Engineer: The target is a GNAT superfamily N-acetyltransferase from Actinomycetes: MTETDWAGKIRDAREGDVPAVVALYADDPLGRAREQAAEPLPASYWIAFEAIRADPRHRLVVLDDGEIAATLQLSFLPHLVRAGTERAQIEAVRVASHRRGTGLGRALLGWAVEEARQRGCGLVQLTTDAGRPDAHRAYEALGFTATHVGMKLELDPAARHAAL

The starting design is an 81-residue minibinder: MLSREERERRELAEYIERLEADLEDALRLAEIHFRRRARAENGGDARLAERLDRYVRVAERVAREYEVLLREAREEAARRS

Co-folded model of the target and the binder:
């Protein structure tokens, strides 16, 4: 059995990809409640994309094989600890529901790890939703170790912006 | 019970309300980043000020797109009244 080489289909997202990427976020039951994927998209998505595009330490990445079938966000974080080791952080991994089980997610994650390695990062990190055990197993198969606890504090958007 | 025409009018009205809310949010985001740009200029951070100006321009572009869609939707609603 021959694996499909997806590496040639992975690229940085362009502005025209943004609606398809947001649709991938909404293709998940939790994401459907959190996202506003109907076009025209809210301005906050476009401002976020501009922020990502303008900063080389952040990459919005897509797998495009004729459709936008998967995405992740890859960030490079400078750190003073570990003798100044740069880290890569992977977030917002999504595979189109009709494409799951075909190896796209593993290919995209493997690509991101290799990008971090070629950049000279000392480690790659991510957090995973506790309610997604299949994702946890997929990351372990790629060599990730669950050594830490992810903690989140939701901030009130209205309070954060009330002084502005 | 709603007829097909009444249901279509209700759906269009809901769409208009969504566009109005989204336009308001786009304008609010433009104002937020405009104020941030002013602070960055006052602080002498030209790179940050330029970046924030781009966010203002993005928000204003989106607002203009909503204004076009809203005008078209309101014209359609008037035709159905």

Where do they meet?

Analyst: Two binder helices lie against the target's Ala38 to Pro42 loop and the following helix, which presents Ala43, Ser44, Trp46, Ile47, Glu50 and Ala51. Target Glu15 and the C-terminal end are also nearby. Every structure and outcome here is computed, and none is measured.

Engineer: Binder Tyr55, in the second helix, packs against target Ile47, Glu50 and Ala51. How does Y55F compare with the start?

Analyst: It probably matches it. Phenylalanine keeps the same contacts, suggesting the ring matters more than the hydroxyl. Tyr55 stays.

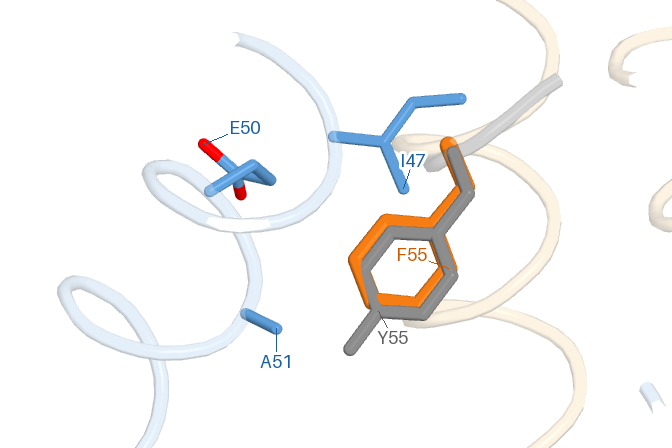
Y55F beside target Ile47, Glu50 and Ala51, with the old side chain gray, the new one orange and target residues blue. Each close-up shows one of several predicted models, with close polar atoms joined by dashes; the description keeps to bonds found in a majority of the models.

Engineer: Ala59, one turn along, grazes target Ile47. Would A59Y make the binder better?

Analyst: Probably not; it looks far worse. No reliable pose emerges, perhaps because the ring has no room against the target helix.

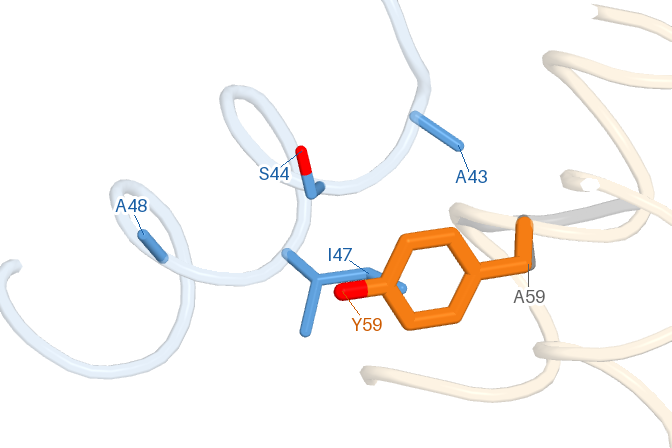
A59Y laid onto the earlier pose, with target Ala43, Ser44, Ile47 and Ala48.

Engineer: Binder Val62 rests on target Ala43 and Trp46. Would V62M be an upgrade?

Analyst: Yes, a predicted upgrade, and it becomes the working design. Methionine keeps both partners, and binder Tyr66 gains a hydrogen bond to the Ala43 backbone. The longer, flexible chain may fit this nonpolar patch more closely.

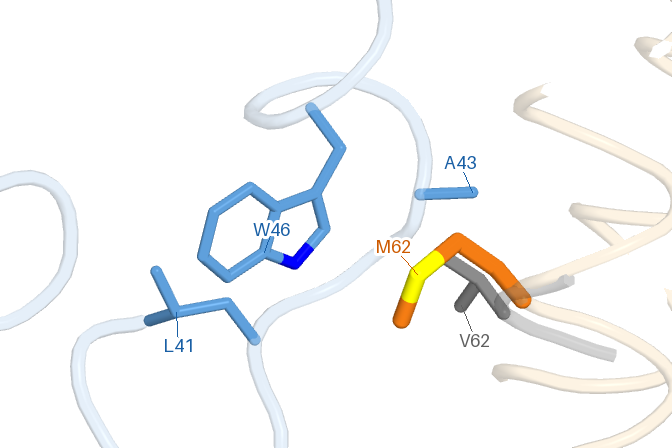
V62M with target Leu41, Ala43 and Trp46.

Engineer: Asp22, in the binder's first helix, brushes target Pro40 and Pro42. Is binding preserved with D22S?

Analyst: No, it's predicted to fall. Serine only skims Pro40. Binder Tyr15 gains contact with Pro40 and Arg18 hydrogen-bonds to the target's Glu39 backbone, but binder Leu69 loses Pro40. A small polar group probably offers the prolines little.

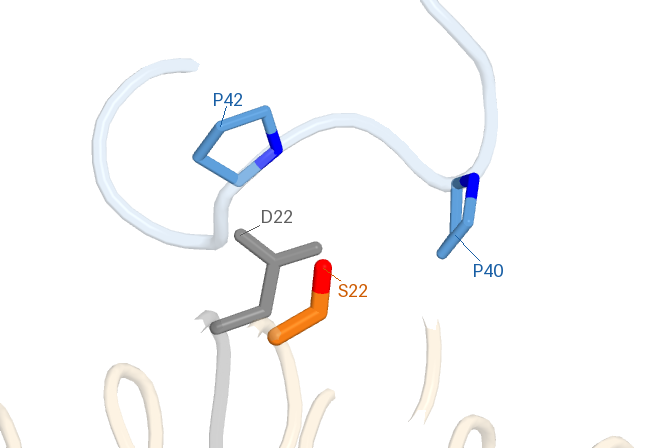
D22S with target Pro40 and Pro42.

Engineer: Binder Leu19 sits on target Pro40. How does L19V compare with the working design?

Analyst: It probably outperforms it, and is carried forward. Valine still meets Pro40, while binder Tyr15 now packs there too and Arg18 reaches target Ala38. A shorter side chain may let the helix settle closer to the loop.

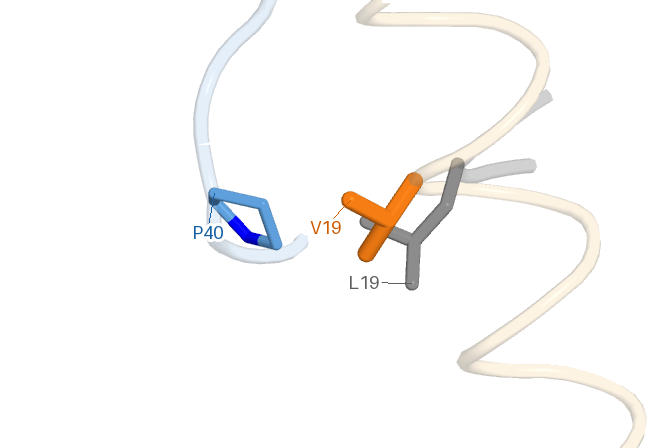
L19V with target Pro40.

Engineer: Binder Ala26 lightly touches target Ala43. Would A26F improve things?

Analyst: Probably not; it looks much worse, with no dependable placement on the target. The gap seems too narrow for a ring.

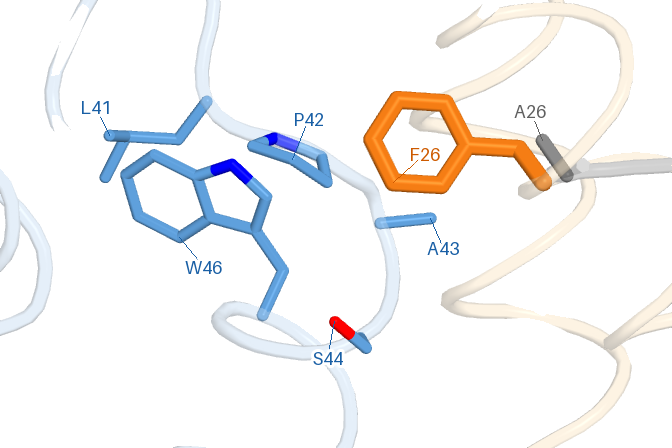
A26F laid onto the earlier pose, with target Leu41, Pro42, Ala43, Ser44 and Trp46.

Engineer: Binder Leu29 packs against target Ser44 and Ile47. Suppose we swap in L29V?

Analyst: A predicted downgrade. Valine only just reaches Ile47, so it is probably too short to cover this surface.

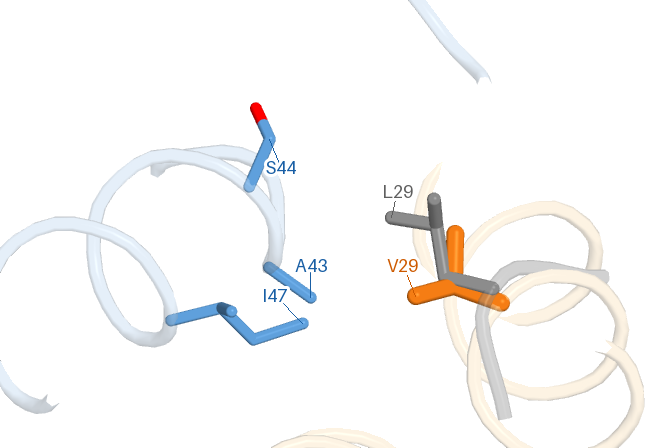
L29V with target Ala43, Ser44 and Ile47.

Engineer: Arg36, late in the binder's first helix, skims target Ala162 and Ala163. Does binding hold up with R36D?

Analyst: No, it's expected to weaken. Aspartate makes no lasting target contact. Lost reach or reversed charge could matter, but such light contacts don't settle the cause.

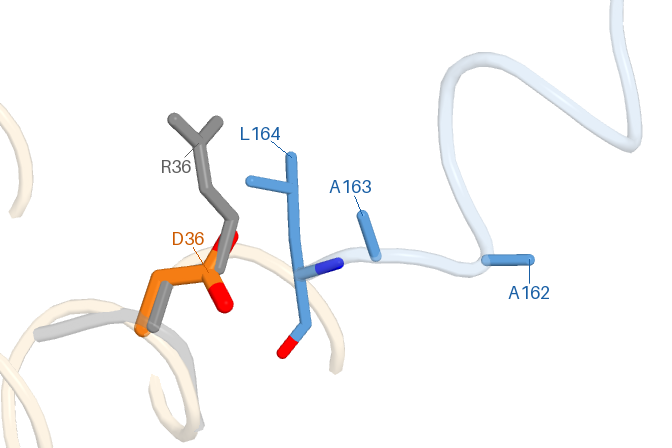
R36D with target Ala162, Ala163 and Leu164.

Engineer: Back to Leu29, on target Ser44 and Ile47. How does L29P compare?

Analyst: It probably underperforms by a wide margin. Proline merely brushes Ile47, and binder Arg54 stops packing on target Glu50. Lacking a backbone amide hydrogen, proline likely disrupts the helix as well.

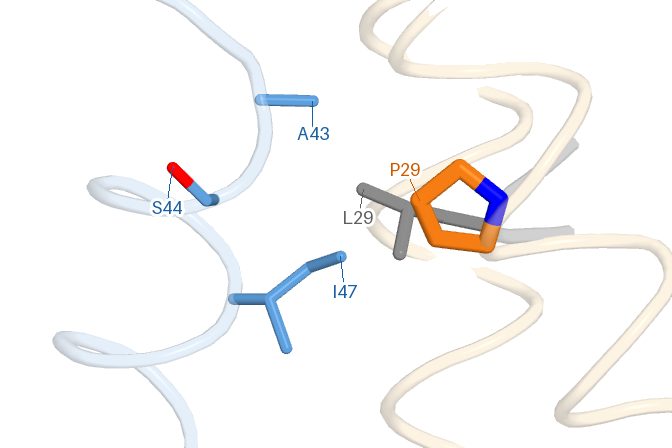
L29P with target Ala43, Ser44 and Ile47.

Engineer: Would A59K help, where the binder's alanine grazes target Ile47?

Analyst: Probably not; it looks far worse, and no convincing pose forms. Lysine would presumably force a long, charged chain into a tight, nonpolar space.

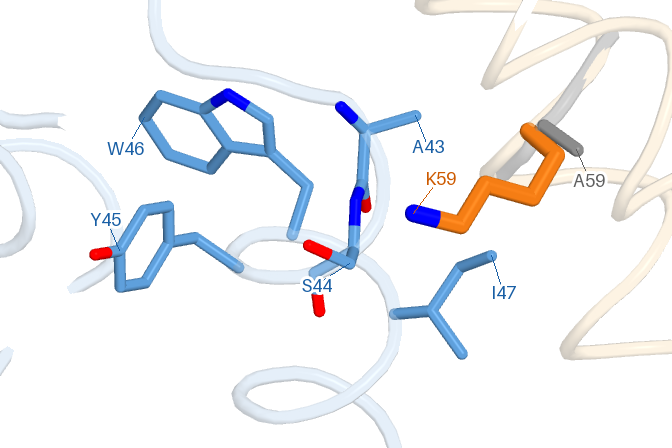
A59K laid onto the earlier pose, with target Ala43, Ser44, Tyr45, Trp46 and Ile47.

Engineer: And binder Ala26, just touching target Ala43: is A26V an upgrade?

Analyst: No, a large predicted downgrade, again without a reliable pose. Even valine seems too bulky, which suggests the two alanines allow a very close approach.

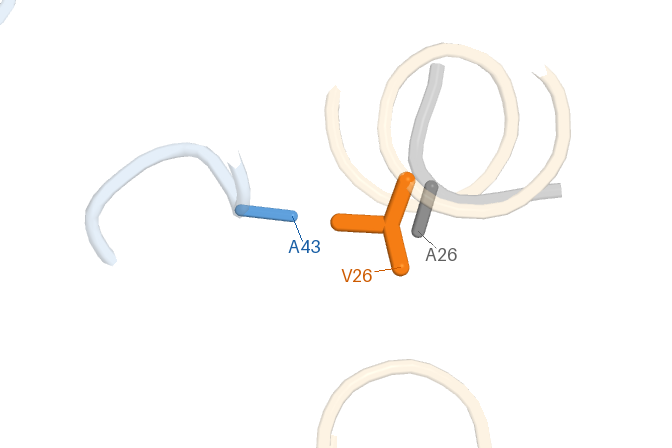
A26V laid onto the earlier pose, with target Ala43.

Engineer: Is binding preserved if A59I replaces the alanine beside target Ile47?

Analyst: No, the prediction is weaker binding. Isoleucine does pack on Ile47, but binder Leu29 loses both Ser44 and Ile47. Like tyrosine and lysine, it probably takes up too much room, so the new contact comes at a neighbor's expense.

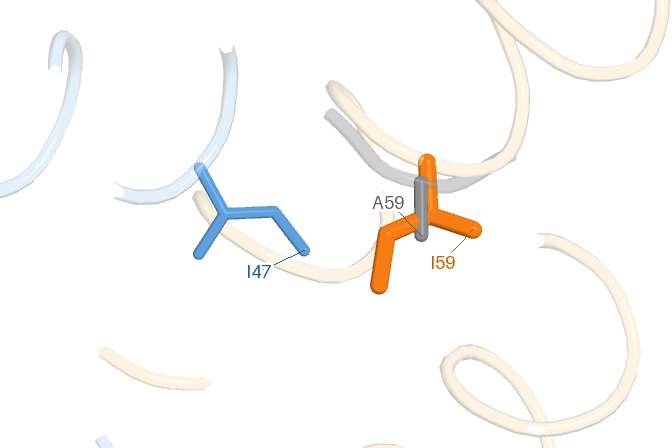
A59I with target Ile47.

Engineer: Binder Asp22 now brushes target Pro40, Leu41 and Pro42. How does D22V compare?

Analyst: It probably outperforms the working design, and takes its place. Valine packs on Pro42. Since serine also removed the charge and fared worse, the gain likely comes from nonpolar surface against the proline ring.

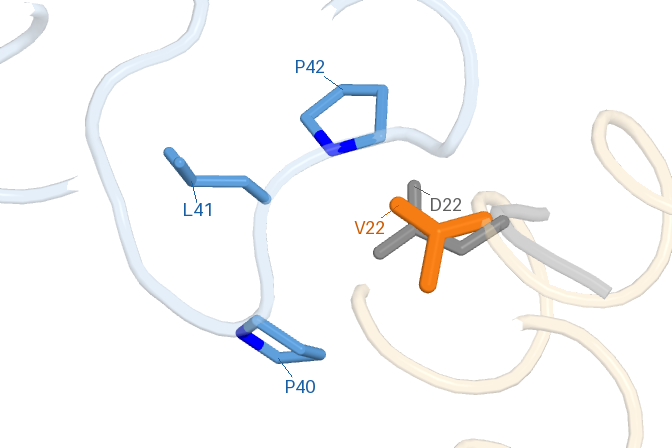
D22V with target Pro40, Leu41 and Pro42.

Engineer: Leu69, in the binder's second helix, lies on target Pro40. Would L69M be better?

Analyst: Probably not; it looks unchanged. Methionine, similarly sized and nonpolar, keeps Pro40. Binder Tyr55 also picks up target Leu164, without evident benefit. Leu69 stays.

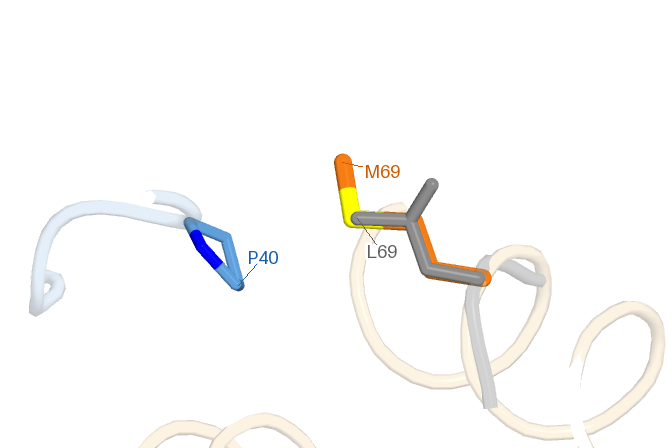
L69M with target Pro40.

Engineer: Suppose that leucine on Pro40 gets L69W instead. An upgrade?

Analyst: No, a predicted downgrade. Tryptophan still packs on Pro40, and binder Val22 joins it, so the contacts don't explain the drop. The rigid ring may simply fit less comfortably.

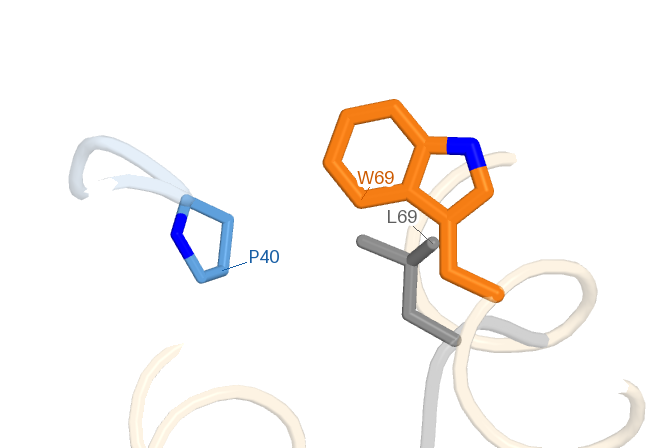
L69W with target Pro40.

Engineer: Asp25, in the binder's first helix, has no steady target contact. Is binding preserved with D25E?

Analyst: Yes, essentially preserved in the prediction. The longer glutamate packs on target Pro42 and Ala43, and hydrogen-bonds to the Ala43 and Ser44 backbone and the Ser44 side chain. The cost of stripping water from its charge may cancel those gains. Asp25 stays.

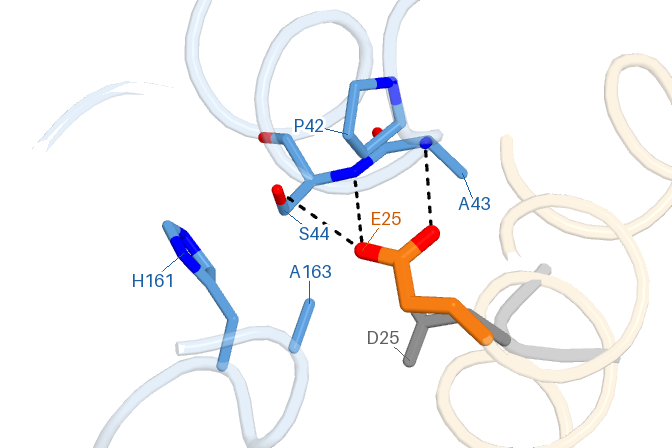
D25E with target Pro42, Ala43, Ser44, His161 and Ala163.

Engineer: Binder Leu29 currently covers target Ala43, Ser44 and Ile47. How does L29F compare?

Analyst: It probably underperforms. Phenylalanine keeps Ser44 and Ile47 but loses Ala43. With the smaller replacements also worse, leucine's size and shape seem the closest fit among those tried.

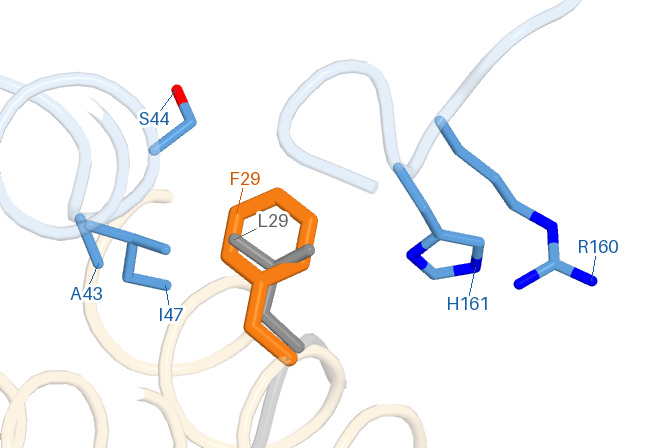
L29F with target Ala43, Ser44, Ile47, Arg160 and His161.

Engineer: Which design comes out best overall?

Analyst: L19V+D22V+V62M, predicted to be far better than the start, with a confidently modelled interface: MLSREERERRELAEYIERVEAVLEDALRLAEIHFRRRARAENGGDARLAERLDRYVRVAERMAREYEVLLREAREEAARRS

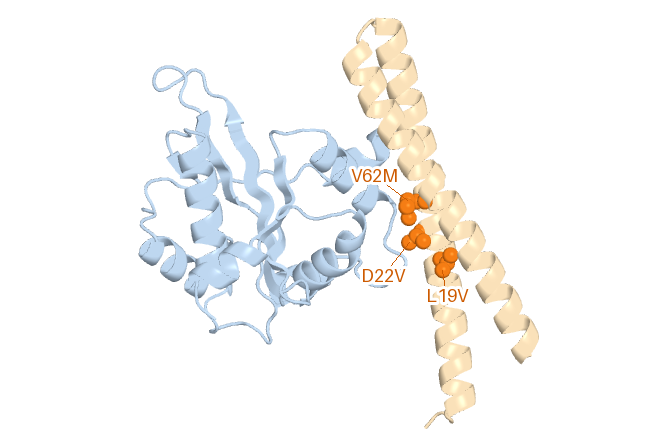
The final complex, with the target pale blue, the binder pale orange and side chains that differ from the start as orange spheres.

Engineer: So what does this target want from a binder?

Analyst: The predictions favor close, mostly nonpolar packing. On the target loop, binder Tyr15, Val19, Tyr66 and Leu69 gather around Pro40, and Val22 covers Pro42. Compact valines suit 19 and 22, while leucine or methionine serves at 69. Tyr66 also hydrogen-bonds to the backbone of target Leu41 and Ala43.

Along the target helix, they favor leucine at 29, methionine at 62 against Ala43 and Trp46, and an aromatic ring at 55 over Ile47, Glu50 and Ala51. Binder Val58 packs between these, and Arg54 and Arg61 form salt bridges with target Glu50 and Glu15, though no variant tests those three.

They favor keeping alanine at 26 and 59, where every larger residue tried does worse. They also argue against serine at 22, valine, phenylalanine or especially proline at 29, aspartate at 36 and tryptophan at 69. Added contacts, even hydrogen bonds like those of Glu25, need not improve predicted binding.